# Mutating a nanobody against FliW

The target was the flagellar assembly factor FliW from Niallia: MEIKTKFHGNVAIEKDKIIRFEQGLPGFEEEKEFYILPLEGGADLFVLQSVATPSLAFVMIDPFLYFKEYAVKIPEDVKELLNIQDTKEVVIFSLLTIKEELKSITANLQGPIVINDRLKRGKQVILVDSDYQTKHELFLFKEQKEGSK

The starting nanobody, numbered sequentially along its chain, was: QVQLVESGGGSVQAGGSLRLSCAASGQTSRIFIMGWFRQAPGKEREGVAALNVALGITYYADSVKGRFTVSLDNAKNTVYLQMNSLKPEDTALYYCAAVTPKGRSKSDLLEFNYWGQGTQVTVSA

Here is the predicted structure of the unmutated complex.
């Protein structure tokens, strides 16, 4: 099956790898099916692409590679919704927001994308009992100095 | 480890053009952002342009918008800075820099953690 995508052009996708979001995403509740595409040349970047809407896609990271102390306690109602029976089934992503072109990049650590990778079911989960932010700074261009060695 | 080598600097008259190159080698698959910085004598280093490697999204400082273009050749792991309509105030030592994920920063903020040696650009009136 072939779909049009925001960042990859036309892509042949495998139907059994389509991820079902029964509740859609906040603000996009009618978007029920997404496909994950890796970005070449940018290690550990991914795109959550709407199957139905080519212009709708979200750039994501594996937050555990970028935020050493990040931890997610998945709420029990989410575990039931996604039929999570083993934590090894779970894949977690954080959505990125790119502001003012590339001047600023933030990650939504409060609202991770939680996926049961075995059953291909997903939800954006709000971590209400955490101090995590929806716009956690990942990169800010203007005041960069020579980095750590 | 990532190594960055700039080239393409030189002298040009105002209104002219130059193209800088920055060849990246080593563990280049981890590069998140490539950027260009410059430092004029007696001034602080300033950001000029940047490019996210995977998406091709770019950023330009206001002083260079419309005159400078950053681009990437993935096959050669090389980022370019095309500098058009050059002005004497563009005279500086130009550095290429790269951002990679590091996971050990106290702030978790990604920083440019690899830098080239710099290439001189001189623009005469």
């Amino acid at each position: 099956m072939e779909i049009k995508t925001k960042f990859h052009g036309n892509v042949a996708i495998e139907k059994d790898k389509i991820i079902r979001f029964e509740q859609g995403l906040p603000g996009f509740e009618e978007e029920k099916e997404f496909y994950i595409l890796p970005l070449e040349g940018g290690a550990d970047l991914f795109v959550l692409q709407s199957v139905a809407t080519p212009s709708l896609a979200f750039v994501m990271i594996d937050p555990f590679l970028y935020f050493k102390e990040y931890a997610v306690k998945i709420p029990e109602d989410v575990k039931e919704l996604l039929n999570i029976q083993d934590t090894k089934e779970v894949v977690i992503f954080s959505l990125l927001t790119i502001k003012e072109e590339l001047k600023s990049i933030t990650a939504n650590l409060q609202g991770p994308i939680v996926i049961n990778d075995r059953l291909k079911r997903g939800k954006q989960v709000i971590l209400v009992d955490s101090d995590y932010q929806t716009k956690h700074e990942l990169f800010l261009f203007k005041e960069q100095k020579e980095g750590s060695k | 480890q990532v190594q960055l080598v700039e080239s393409g600097g030189g002298s040009v008259q105002a209104g002219g053009s130059l193209r800088l190159s920055c060849a990246a080698s080593g563990q280049t698959s981890r590069i998140f952002i490539m950027g260009w910085f410059r430092q004029a004598p007696g001034k602080e280093r300033e950001g000029v342009a940047a490019l996210n490697v995977a998406l091709g999204i770019t950023y330009y400082a206001d002083s260079v918008k419309g005159r400078f273009t950053v681009s990437l050749d993935n096959a050669k792991n090389t980022v370019y800075l095309q500098m058009n309509s050059l002005k004497p105030e563009d005279t500086a030592l130009y550095y290429c820099a790269a951002v990679t994920p590091k996971g050990r920063s106290k702030s978790d903020l990604l920083e440019f953690n690899y830098w080239g040696q710099g290439t001189q650009v001189t623009v005469s009136a």

All structures and binding effects described here were computed, so experiments might show something different.

1. The first variant had threonine in place of the nanobody's Ile31 (CDR1) and tyrosine in place of Leu55 (CDR2). It was predicted to bind far more weakly than the starting design, which remained the reference. Ile31 had only grazed the target, whereas Leu55 had nestled against FliW's Phe7, Leu39 and Val59. The variant could not be placed reliably. Tyrosine may have been too bulky or polar for that hydrophobic patch, but neither mutation was tested alone.

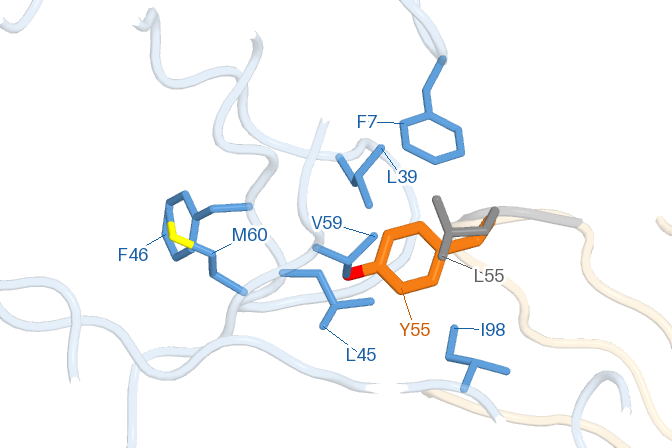
Tyrosine in place of Leu55, overlaid on the reference pose near FliW's Phe7, Leu39 and Val59, with the old side chain gray, the new one orange and target residues blue. Dashes in these pictures mark polar contacts in a single prediction; the discussion ignores those that don't recur across predictions.

2. Leucine in place of Tyr59 (CDR2), with glycine in place of Leu110 (CDR3), was predicted to be harmful and was dropped. Leu59 kept the tyrosine's partners, FliW's Leu102, Lys103 and Phe141. Gly110, however, gave up the packing against target Tyr66 and Leu138 and a backbone hydrogen bond with Leu138, and neighbouring CDR3 residues lost contacts too. Glycine, flexible and without a side chain, may have loosened this stretch.

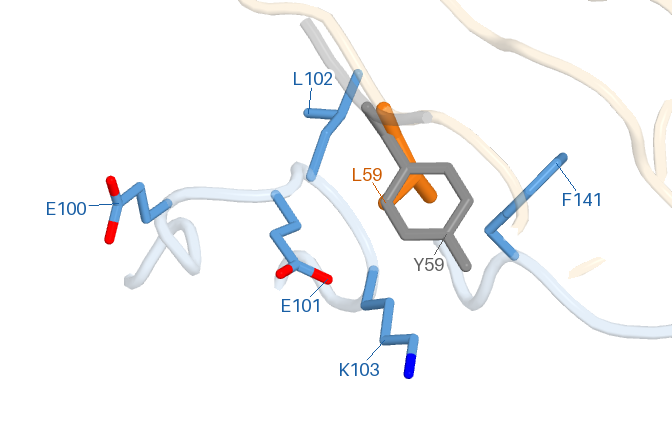
Leucine in place of Tyr59, beside FliW's Leu102, Lys103 and Phe141.

3. With methionine in place of Leu55, predicted affinity was about the same, and leucine stayed. Methionine still touched FliW's Leu39 and Val59, and traded Phe7 for Ile98. The patch apparently accepted another nonpolar side chain of similar size.

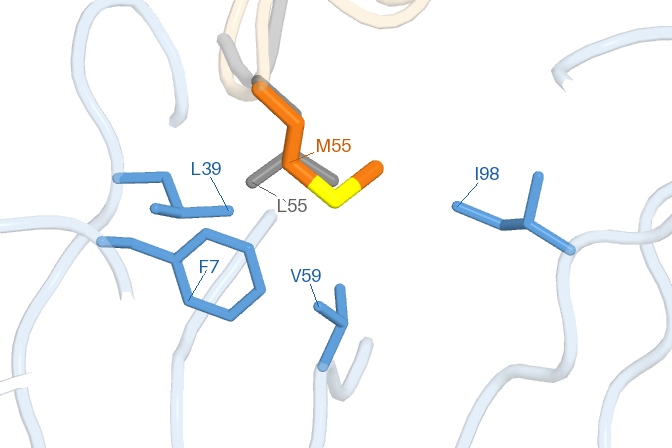
Methionine in place of Leu55, among FliW's Phe7, Leu39, Val59 and Ile98.

4. Glutamine in place of Ile57 (CDR2) and glutamate in place of Asp108 (CDR3) were together predicted to be harmless, but offered no gain and were not kept. Gln57 held the contact with FliW's Ile98 and lost the one with Glu101. Where Asp108 had merely brushed target Phe67, the longer glutamate reached His136. These changes may have been unimportant, or may have cancelled out.

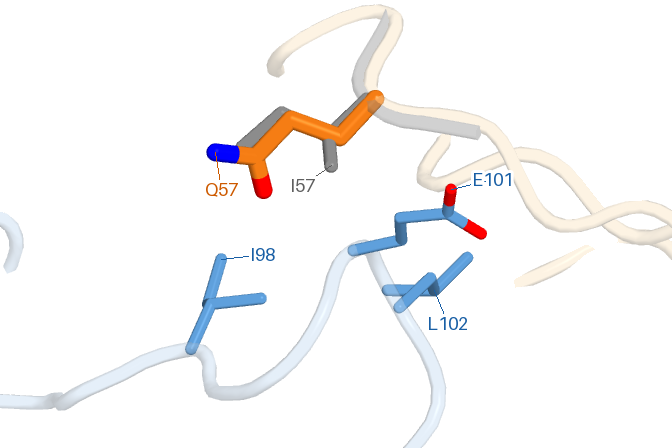
Glutamine in place of Ile57, near FliW's Ile98 and Glu101.

5. A variant with arginine in place of both Ile33 (CDR1) and Leu109 (CDR3) had much lower predicted affinity and was discarded. In the reference, Ile33 lay against FliW's Leu102 and Phe139, and the nanobody's Leu109 against target Glu137, Leu138 and Phe139. No dependable binding arrangement emerged for the variant. Burying a charge is costly, so these largely nonpolar surroundings probably disfavored one or both arginines.

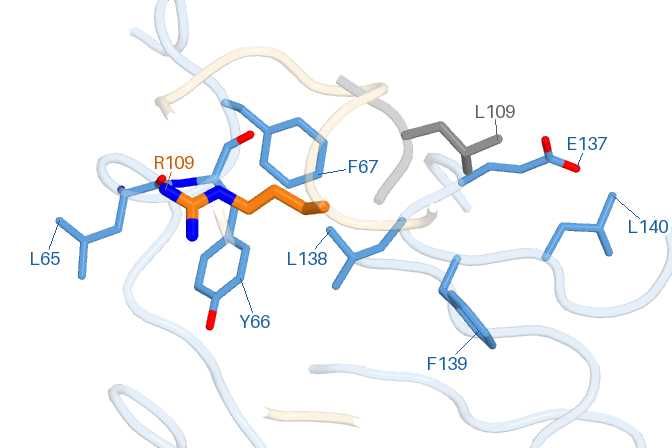
Arginine in place of the nanobody's Leu109, overlaid on the reference pose near FliW's Glu137, Leu138 and Phe139.

6. Next came glycine in place of Lys102 and threonine in place of Leu110, both in CDR3. This variant was predicted to bind more weakly, so the reference stood. Lys102 had made no lasting contact, and glycine there only skimmed the target. Thr110 preserved the backbone pairing with FliW's Leu138 and added a hydrogen bond to that backbone, but lost leucine's packing against Tyr66 and Leu138. The polar bond may have been poor compensation for the nonpolar contact.

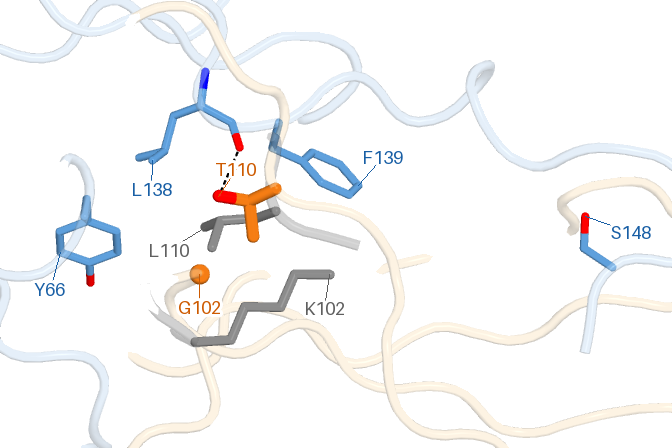
Threonine in place of Leu110 and glycine in place of Lys102, with FliW's Tyr66 and Leu138.

7. Tyrosine in place of Asp108 left predicted affinity essentially unchanged and was not adopted. Unlike the aspartate, the ring lay against FliW's Phe67, Leu109, Tyr132 and His136. Elsewhere, the nanobody's Lys65 gained a salt bridge with target Glu101. The contacts did not explain the lack of benefit, a reminder that a fuller interface need not be a better one.

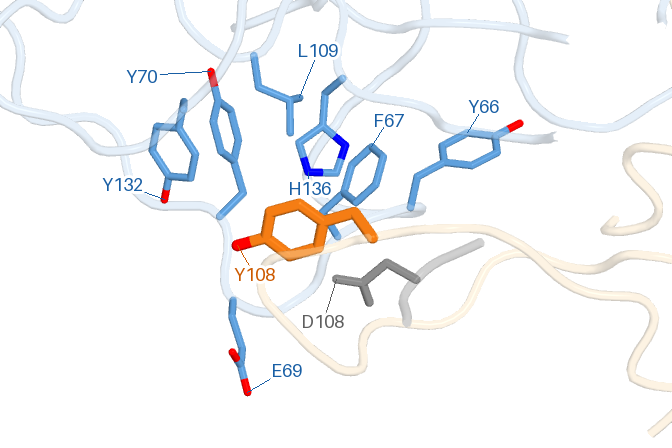
Tyrosine in place of Asp108, beside FliW's Phe67, Leu109, Tyr132 and His136.

8. Predicted affinity was lower with threonine in place of Val53 (CDR2) and glutamate in place of Leu110, and both were set aside. Thr53 hydrogen-bonded to the backbone of FliW's Gly41, which valine had simply rested against. Glu110 retained the backbone bond and packing with target Leu138 but lost Tyr66. Every replacement of Leu110 had lost that aromatic contact, suggesting that it mattered, although each came with a second mutation.

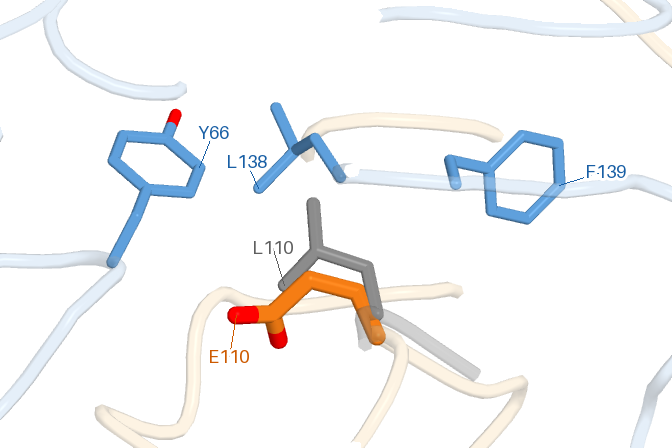
Glutamate in place of Leu110, near FliW's Tyr66 and Leu138.

9. Arginine in place of Gly103 and glutamate in place of Asp108, both in CDR3, were predicted to be helpful, and this variant became the reference. Gly103 had hardly reached FliW's Leu65 and Lys68. Arginine lay along both and hydrogen-bonded to the backbone of target Phe64 and Lys68, while the nanobody's Arg104 gained a backbone bond with target Tyr66. Glu108 had no persistent partner. Arginine's long stem and hydrogen-donating tip plausibly suited this exposed backbone, though its effect was not isolated.

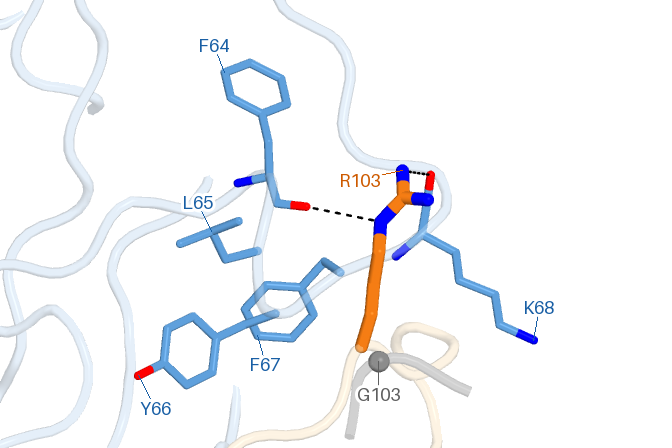
Arginine in place of Gly103, alongside FliW's Phe64, Leu65 and Lys68.

10. With threonine in place of Pro101 and glutamine in place of Ser105, both in CDR3, the nanobody was predicted to bind more weakly, and neither was kept. Thr101 still met FliW's Tyr66 but no longer Ala43, and position 105 remained peripheral. The nanobody's Arg103 also lost its hold on target Phe64 and Leu65. Proline's rigid ring may have helped to shape the loop for those contacts.

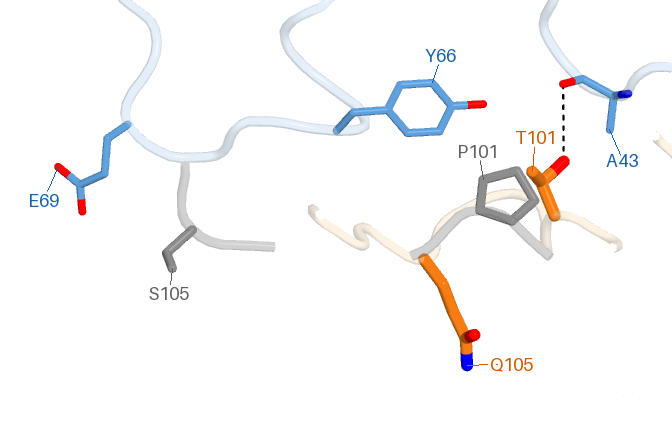
Threonine in place of Pro101 and glutamine in place of Ser105, with FliW's Ala43, Tyr66 and Glu69.

11. Serine in place of Leu55 was predicted to be very harmful and was rejected. Leucine's contacts with FliW's Phe7, Leu39 and Val59 vanished, and serine found no stable substitute. As a lone mutation, it tied the loss directly to position 55. Set beside the tolerated methionine, it suggested that this patch needed more nonpolar bulk than a small hydroxyl-bearing side chain could supply.

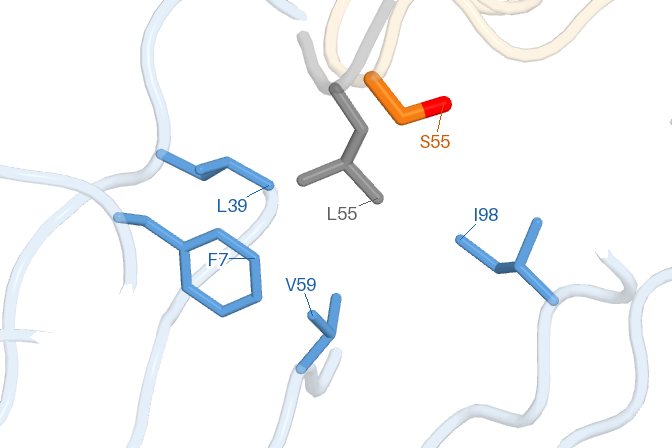
Serine in place of Leu55, with FliW's Phe7, Leu39 and Val59.

12. Leucine in place of Asn52 (CDR2) gave higher predicted affinity and was carried into the reference. Both side chains leaned on FliW's Leu102, and the nanobody's Ile33 actually lost contact with that residue, so the contacts alone did not explain the gain. Chemistry offered a likely reason: asparagine's amide gives up favorable bonds to water when buried against a hydrophobic partner, whereas leucine benefits from burial.

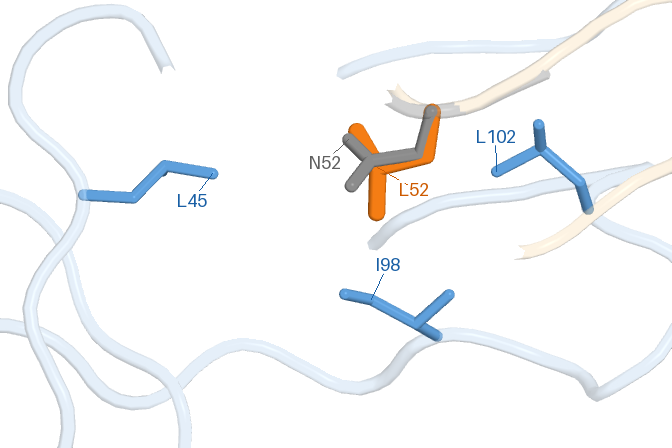
Leucine in place of Asn52, near FliW's Leu45, Ile98 and Leu102.

13. The variant with isoleucine in place of Arg104 (CDR3) was predicted to bind more tightly and took over as the reference. Isoleucine maintained the backbone hydrogen bonds with FliW's Tyr66 and Lys68 and added packing against Phe67. The neighbouring Arg103 gained contact with target Tyr66 and a hydrogen bond to the Phe67 backbone. A beta-branched hydrophobic residue may both have covered the ring and favored an extended backbone suited to pairing.

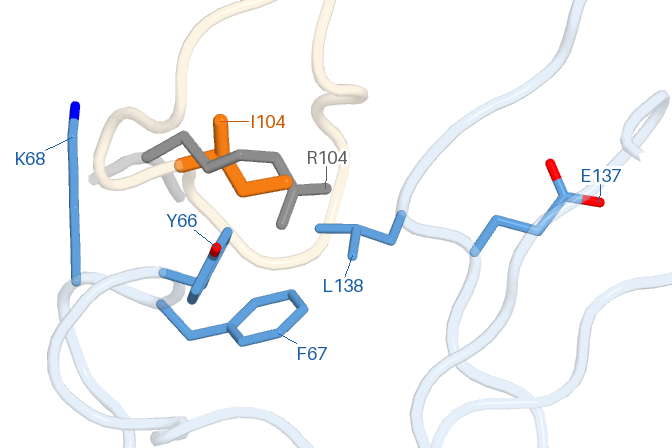
Isoleucine in place of Arg104, beside FliW's Tyr66, Phe67 and Lys68.

14. Methionine in place of Tyr59, with tyrosine in place of Phe112 (CDR3), was predicted to be harmless but no better, leaving the reference unchanged. Met59 lost a hydrogen bond to FliW's Glu143, kept Lys103 and Phe141, and picked up Phe139. Tyr112 stayed on target Phe139 but left Phe141, as did the nanobody's framework residue Phe37. Gains and losses seem to have roughly balanced.

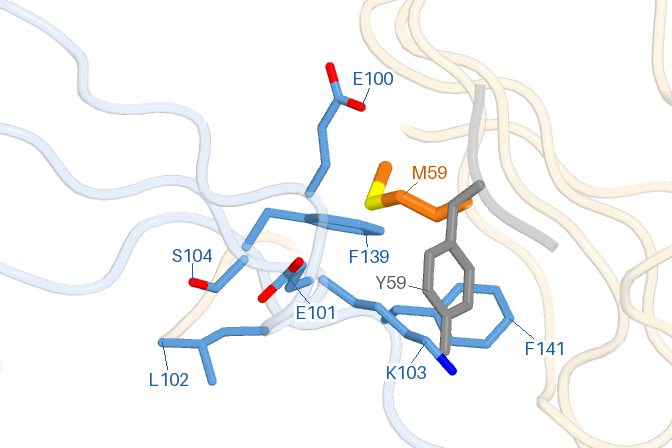
Methionine in place of Tyr59, near FliW's Lys103, Phe139 and Phe141.

15. Tryptophan in place of Ala50 and phenylalanine in place of Leu55, both in CDR2, gave far lower predicted affinity and were discarded. Each larger residue touched more of FliW: Trp50 added Lys142 to Phe141, and Phe55 added Val59 and Ile98 to Phe7 and Leu39. However, the nanobody's Phe37 and Phe112 lost target Phe141, and its Leu52 lost target Leu102. Extra bulk at either position may have displaced residues that already fitted.

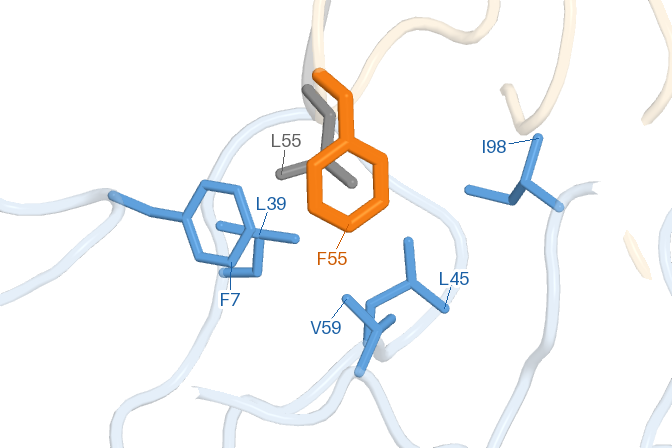
Phenylalanine in place of Leu55, among FliW's Phe7, Leu39, Val59 and Ile98.

16. Isoleucine in place of Val99 and leucine in place of Lys106, both in CDR3, were predicted to be helpful and entered the reference. Position 99 stayed against FliW's Phe139. Leu106 gave up a salt bridge with target Asp131 but kept the His136 contacts, settled against Phe67 and Glu69, and hydrogen-bonded to Glu69 through its own backbone. That packing may have outweighed the charge pair, although the larger Ile99 could also have contributed.

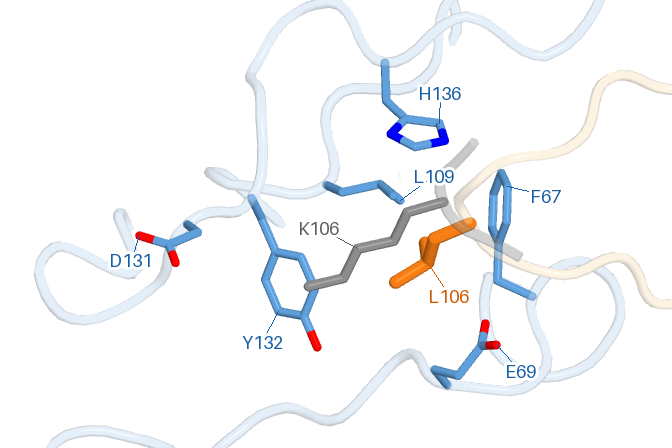
Leucine in place of Lys106, with FliW's Phe67, Glu69, Asp131 and His136.

17. With glycine in place of Ile104 and lysine in place of Leu106, predicted affinity was lower, and the reference was retained. Gly104 lost the backbone bonds with FliW's Tyr66 and Lys68 and the packing against Phe67. Lys106 found no steady partner, not even its former salt bridge, and the nanobody's Arg103 lost hydrogen bonds as well. Together, the mutations appeared to loosen this part of CDR3 from the target.

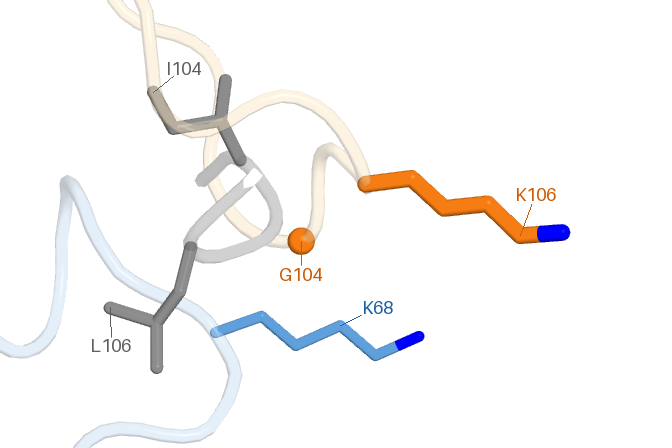
Lysine in place of Leu106 and glycine in place of Ile104, near FliW's Lys68, with the reference nanobody overlaid on the variant's pose.

The best design overall was variant 16: QVQLVESGGGSVQAGGSLRLSCAASGQTSRIFIMGWFRQAPGKEREGVAALLVALGITYYADSVKGRFTVSLDNAKNTVYLQMNSLKPEDTALYYCAAITPKRISLSELLEFNYWGQGTQVTVSA

It carried leucine in place of Asn52, isoleucine in place of Val99, arginine in place of Gly103, isoleucine in place of Arg104, leucine in place of Lys106 and glutamate in place of Asp108. Its interface was modelled with confidence, and it was predicted to bind far more tightly than the starting nanobody.

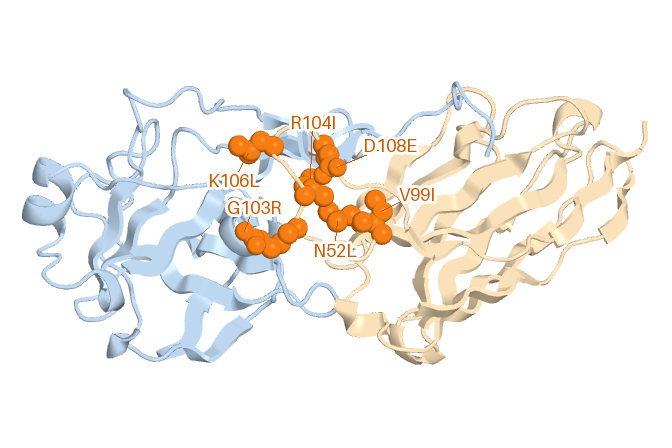
The whole final complex, with FliW pale blue, the nanobody pale orange and the mutated side chains as orange spheres.

Against FliW, the predictions favored moderately sized nonpolar side chains on the target's hydrophobic patches. In CDR2, this meant leucine or methionine at position 55, by target Leu39, and leucine at 52, against target Leu102. The nanobody's Ile33, Phe37, Ala50, Tyr59, Ile99 and Phe112 together covered target Phe139 and Phe141, while its Leu110 bridged target Tyr66 and Leu138.

In CDR3, the predictions favored backbone hydrogen bonding supported by side-chain packing along FliW's stretch from Phe64 to Glu69. The preferred loop had proline at 101, a long hydrogen-bond donor in Arg103, and aliphatic Ile104 and Leu106 against target Phe67. Position 108 was permissive, accepting aspartate, glutamate or tyrosine.

The clearest thing to avoid was a small polar residue at nanobody position 55. With less certainty, because the mutations came in pairs, the predictions also disfavored aromatic bulk at 50 or 55, arginine at 33 or 109, glycine at 104, and the loss of Pro101 or Leu110. Added contacts alone did not ensure higher predicted affinity, which seemed to depend on matching the local chemistry while preserving the surrounding fit.